The target is a WYL domain-containing protein from Aliarcobacter, or possibly one domain of it. Its site combines a helical surface with an exposed strand edge, and the binder is an 82-residue minibinder.

Target sequence: VGKLNFDDIKNFAIFSGIKSLFPSLTNQFLKDILNDKINRAYMVQNSGFEDIEEKQQLFESLSASIIEEKTISFFYNDKKRVVNPYKLINTNGIWYLSALENNTIKTYTFSKIKSLKISSDKFIVDKNILKEIEKSEINFLSKESKEVHLKIQNSAKEYFLRKKVLSNMKIVDNTDEYFVVSTNVSFDDEILNIVKQWIPYIEILKPVELQEKLEDVLKKYLDKNIK

Starting binder: HRFLEVRVVVDTDGLSSEFRKIIKRFLRILQKLAETVSDDSETRSAVFFLVFHFFSFLSEYFAKKGNAKMTFIIDFRFRDRR

The predicted pose of the binder on its target:
Amino acid sequence: VGKLNFDDIKNFAIFSGIKSLFPSLTNQFLKDILNDKINRAYMVQNSGFEDIEEKQQLFESLSASIIEEKTISFFYNDKKRVVNPYKLINTNGIWYLSALENNTIKTYTFSKIKSLKISSDKFIVDKNILKEIEKSEINFLSKESKEVHLKIQNSAKEYFLRKKVLSNMKIVDNTDEYFVVSTNVSFDDEILNIVKQWIPYIEILKPVELQEKLEDVLKKYLDKNIK
Amino acid sequence: HRFLEVRVVVDTDGLSSEFRKIIKRFLRILQKLAETVSDDSETRSAVFFLVFHFFSFLSEYFAKKGNAKMTFIIDFRFRDRR
């Protein structure tokens, strides 16, 4: 019987950048990591406390449904979905569920899954679908990664950079009035939601289609009040 | 009777050999935990907790460095112990 090595836990803490959250790297500390109180302490410094607890519980339920091979239902974009869950994927800090809905492989943003229910109904896992999901999700996330250029007014520069709104950005141009950053996103909503929070300080320079999407949303909002 | 296997697929284009070693070491820790502790809900929750937090932190760390796209595909599977 193998036991968890203390040095392995220390290396995990050092690598993950969470060493400051571990007051002691003992066997007792490892046991405390499995305790709910420690879970809350470890996540406070990296994310909102209550949001992390809800996400942890959702992750555990999805993981259980995958290993037990059970059909699940949930609400996603205000529609009820019934799916057979296959894999969990983390890309650039964002979790996704890959599942089969009506014999079609679908990818759901983890944080948008609401009211999860696990059915007593089991499904038959298809190993070819597992392999296809692995290849498809790697290719999808790689090919769907869009380079986006944002024009940001210098009046917001200090606050924008301090908040670390875009974890994978690079500054590609800098003028007296604005600067331009390049970032990569897998889904349009990742960038659209950010830019909406920062209106009027941020514009989307590239791709033009995303700026057009943003403008359409804003126009509909303003037109609702005219009619 | 059975143990939980956690398989991770990593996009290789942006990952150094040192990070691959660290990920392999973490997966070995997870696998030892899954094999050492009984196949019950508490043991599984511990594994799910470690996977969620480790890969969340790792992926966020690499995203802050801005140099590589990191994708982790988590494949949970039961296997027979023989």

The binder's second helix lies against target Q56, F59, S63, I67 and W95, while its second strand pairs with the target's backbone at L88, N90 and N92. All structures and outcomes here are computed rather than measured, so real binding may differ. Each round mutates the binder and compares it with the incumbent, the best design so far.

Should F52M and F57W be adopted in round 1, the target is predicted to be held far more weakly. Binder F52 nestles among target K55, Q56, F59 and W95, whereas F57 only grazes Y42. The variant has no reliable pose. Flexible methionine may fill the ring's space poorly, though the bulkier tryptophan could also be responsible.

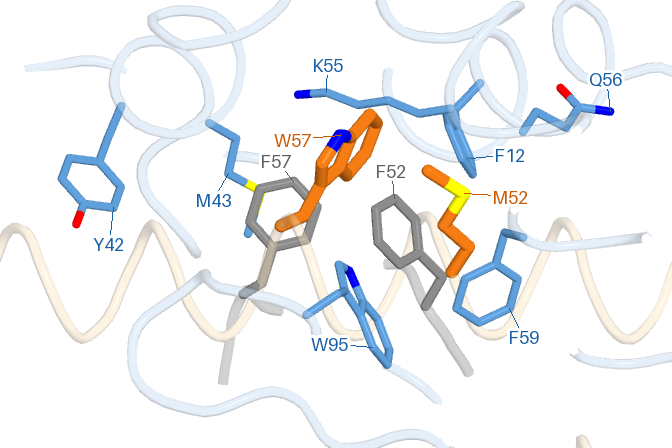
F52M and F57W near target Y42, Q56, F59 and W95, with old side chains gray, new ones orange and target residues blue. Dashes in these pictures mark polar contacts in a single prediction; only those that persist from model to model count as bonds in the text.

Round 2 tries A63G with F72Y, and the expected effect is to reduce binding sharply. Binder A63 skims target S167 and N168, and F72 pairs backbones with N90. No dependable complex emerges. Glycine may loosen the helix, or tyrosine's hydroxyl may be hard to accommodate.

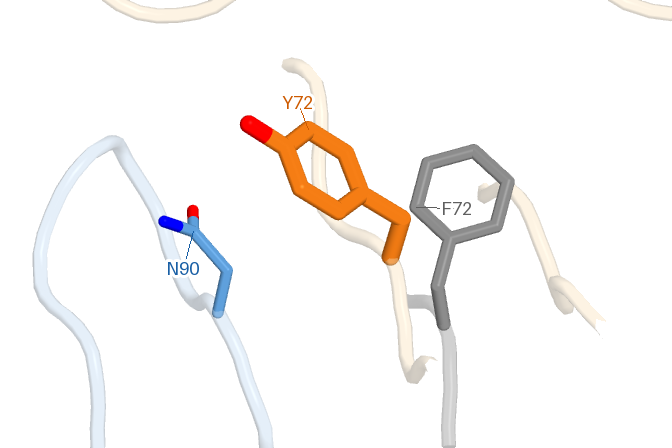
F72Y beside target N90.

In round 3, the F49Y and K69N variant is a much stronger binder in the model. Binder F49 rests on target I33, N39 and Q56; tyrosine keeps only Q56. In the binder's loop, K69 merely brushes target N92, but the shorter asparagine hydrogen-bonds to it. The pose shifts, bringing binder F76 against target F59 and L88. The new bond plausibly helps, although neither mutation is tested alone. This becomes the incumbent.

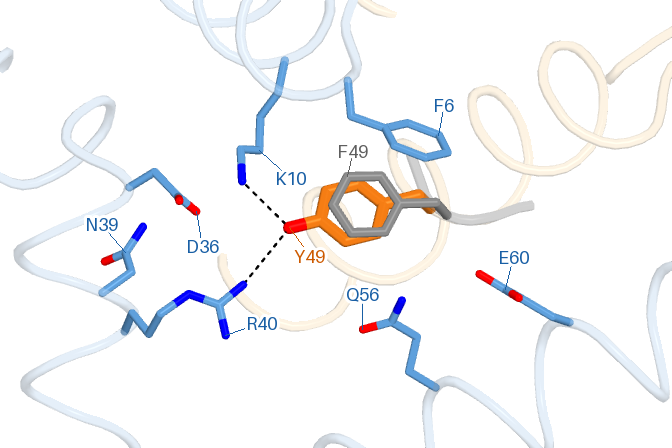
F49Y with target N39, R40, Q56 and E60.

If H53F and N69F are introduced in round 4, predicted binding weakens greatly. Binder H53 and N69 hydrogen-bond to target Q56 and N92, respectively. In a shifted pose, F53 meets target I33 and F69 lies against T91, N92 and S145. Phenylalanine side chains cannot replace those bonds, and the new packing apparently fails to compensate.

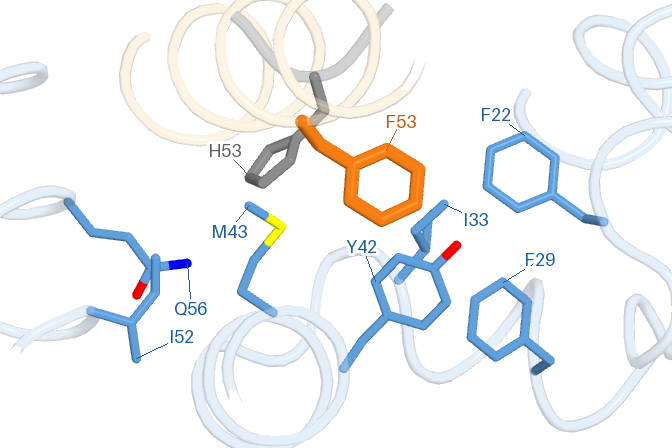
H53F with target I33, M43 and Q56.

For F72T with R77M in round 5, the computed outcome is a large loss. Binder F72 pairs with target N90 and R77 leans on V125, but the variant cannot be placed with confidence. Threonine retains the backbone groups needed for pairing, so the missing ring or arginine may matter in another way.

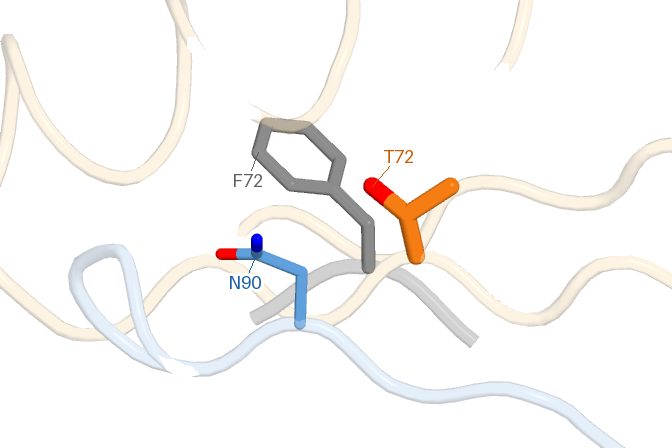
F72T beside target N90, with the variant laid onto the earlier design's pose.

Should round 6's F72Y and F76V be adopted, a far weaker hold is expected. Binder F72 pairs with target N90, while F76 spreads across F59, S63, I67 and L88. The pose becomes uncertain. Valine probably cannot span that largely hydrophobic patch, but F72Y has now featured in two losses.

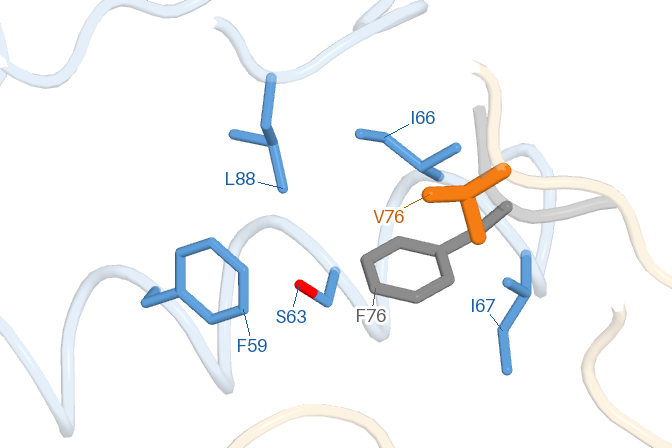
F76V with target F59, S63, I67 and L88, the variant laid onto the earlier design's pose.

Round 7 combines H53I and F76I, which reduces modelled binding severely. Again there is no trustworthy pose. Isoleucine cannot reproduce binder H53's hydrogen bond to target Q56, and it offers less reach than the F76 ring. Either deficit could contribute.

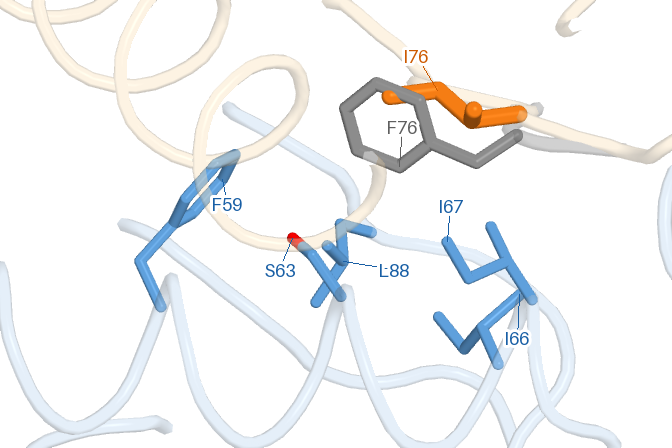
F76I with target F59, S63, I67 and L88, the variant laid onto the earlier design's pose.

The round 8 variant, I29R with A46L, is predicted to be a stronger binder. Neither original residue touches the target consistently; afterwards, binder R29 just reaches target L21 and L46 still has no partner. The pose adjusts, with binder F72 settling against target N90 and S59 losing a hydrogen bond to G93. These contacts do not readily explain the gain. Both mutations join the incumbent.

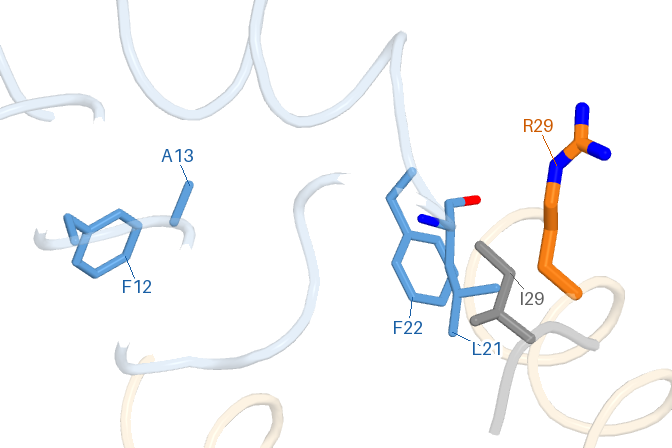
I29R near target L21 and F22.

If F26Y and S45T are introduced in round 9, binding is expected to weaken greatly. The pose moves, and binder position 26 loses its faint contact with target I18. Binder S45 hydrogen-bonds to target E60, whereas threonine only grazes it. Its added methyl may leave the hydroxyl poorly positioned.

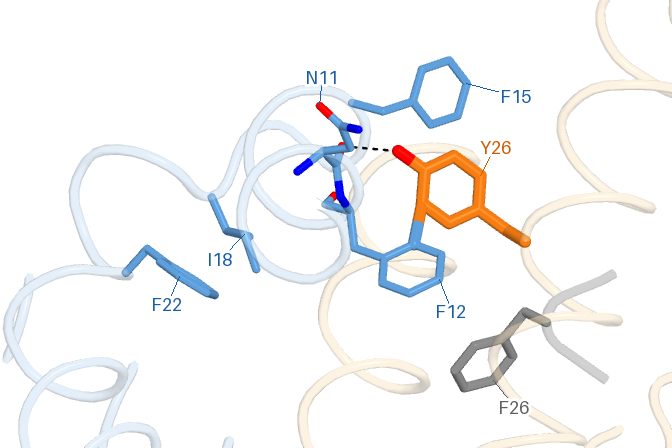
F26Y near target F15, I18 and F22.

The predicted outcome of L50A and F54I in round 10 is a heavy loss. Neither position has a lasting target contact before or after, yet the binder shifts and its F76 leaves target F59. Shrinking these hydrophobic side chains may undermine the packing that supports the binding helix.

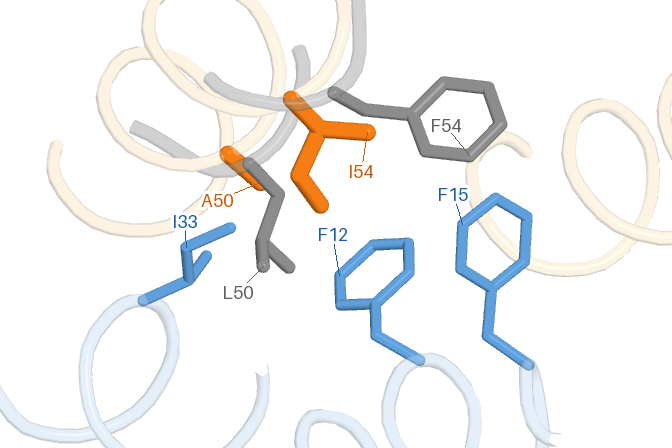
L50A and F54I with target F12, F15 and I33, the old binder laid onto the new pose.

Should K64R and M70I be adopted in round 11, the model has the target held more tightly. Binder position 64 gives up a marginal contact with target N39, and I70 keeps M70's backbone hydrogen bonds to N92. The contacts offer no clear explanation, though β-branched isoleucine favors strands and may steady the pairing. The incumbent takes both mutations.

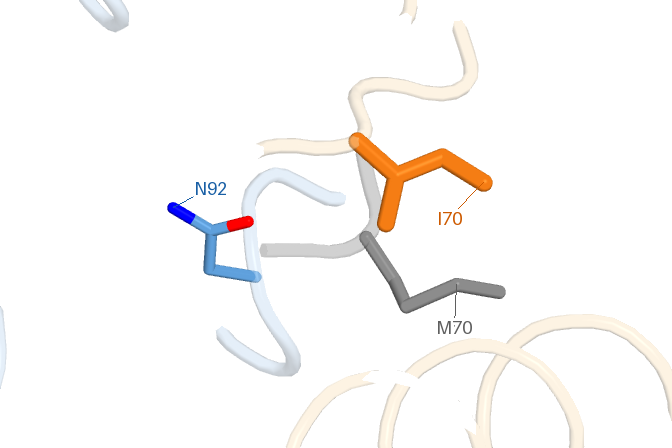
M70I beside target N92.

What S59A and E60S do in round 12 is reduce predicted binding. Binder S59 hydrogen-bonds to target N90, and binder E60 forms a salt bridge with R40 despite the nearby negative D36. The replacements make only glancing contacts in a shifted pose. Relief from charge repulsion seemingly does not repay the lost polar interactions.

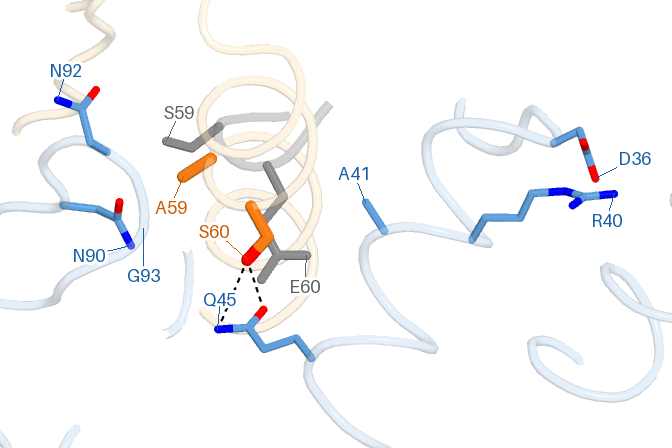
S59A and E60S with target D36, R40, N90 and G93.

In round 13, the E18L and I73M variant is expected to be a weaker binder. Binder position 18 stays clear of the target, and M73 meets the same target residues as I73: K87, I89, E134 and I138. However, the pose shifts, and binder D75 and R77 no longer lie against target K87 and L130. Flexible methionine may brace the strand less well.

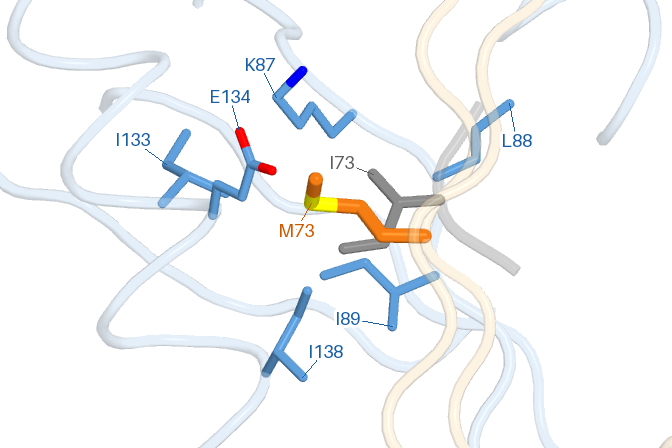
I73M with target K87, I89, E134 and I138.

If round 14's E60P and F76L are introduced, computed binding weakens sharply. Binder P60 touches target G93 but forfeits the R40 salt bridge, and proline tends to disrupt helices. Binder L76 keeps target S63 and I67 but misses F59, consistent with this patch preferring a full ring.

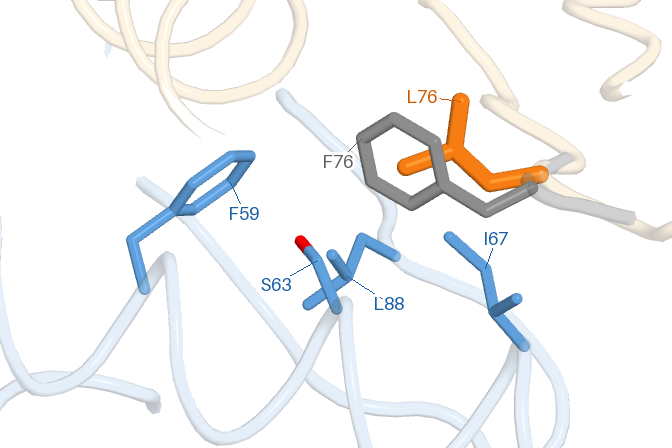
F76L with target F59, S63, I67 and L88.

For F48E with N69H in round 15, the modelled outcome is a large loss. Binder F48 covers target F59, E60, S63 and A64, and N69 hydrogen-bonds to N92. No convincing pose remains. Glutamate would put a negative charge beside target E60, and histidine may not match asparagine's bonding geometry.

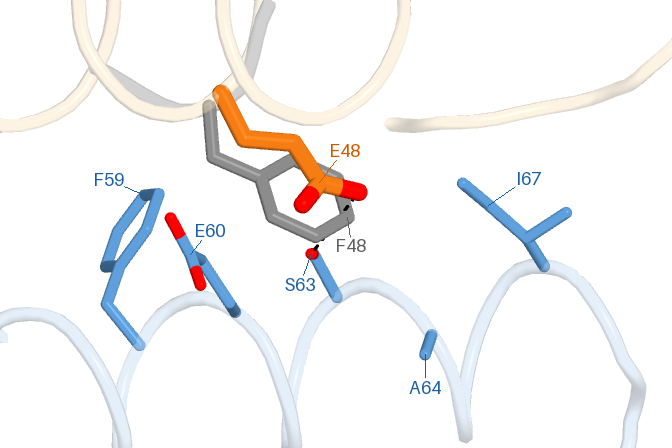
F48E with target F59, E60, S63 and A64.

Should F26Y and V51D be adopted in round 16, the predicted hold is far weaker. Binder F26 has no regular target partner, while V51 sits against target F59. The complex is no longer modelled reliably. Burying aspartate against that ring is probably costly, though F26Y also accompanied an earlier loss.

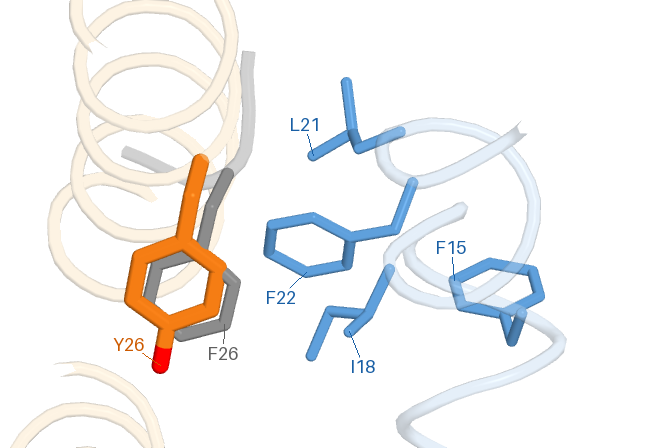
F26Y near target F15, I18, L21 and F22.

The best design overall is the round 11 incumbent, carrying I29R, A46L, F49Y, K64R, K69N and M70I. Its interface is confidently modelled, and it is predicted to bind far better than the start.

Final binder: HRFLEVRVVVDTDGLSSEFRKIIKRFLRRLQKLAETVSDDSETRSLVFYLVFHFFSFLSEYFARKGNANITFIIDFRFRDRR

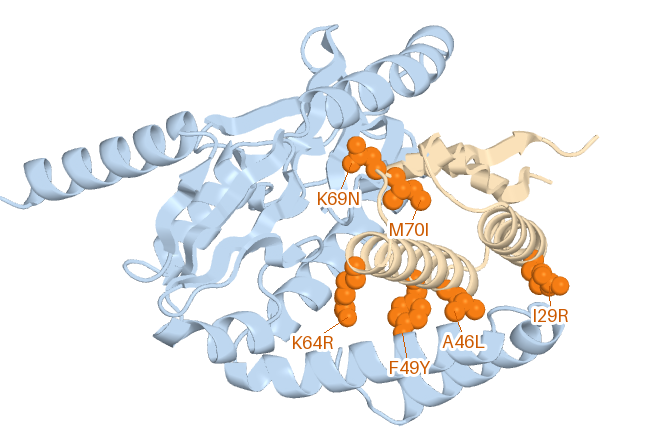
The whole final complex, with the target pale blue, the binder pale orange and side chains that differ from the start as orange spheres.

Because mutations came in pairs, preferences at single positions remain inferences. The predictions favor a hydrophobic center, with phenylalanines at binder positions 48, 52 and 76 and valine at 51 gathered around target F59. They also favor a strand paired with target L88, N90 and N92 through binder I74, F72 and I70, with isoleucine retained at 73.

Around that center, the favored design supplies well-matched polar partners: binder S45 for target E60, H53 for Q56, S59 for N90, E60 for R40 and N69 for N92. The predictions argue against shrinking the central rings, placing acids beside target F59, trading hydrogen bonds for hydrophobic bulk, or trimming binder L50 and F54 simply because they make no target contact.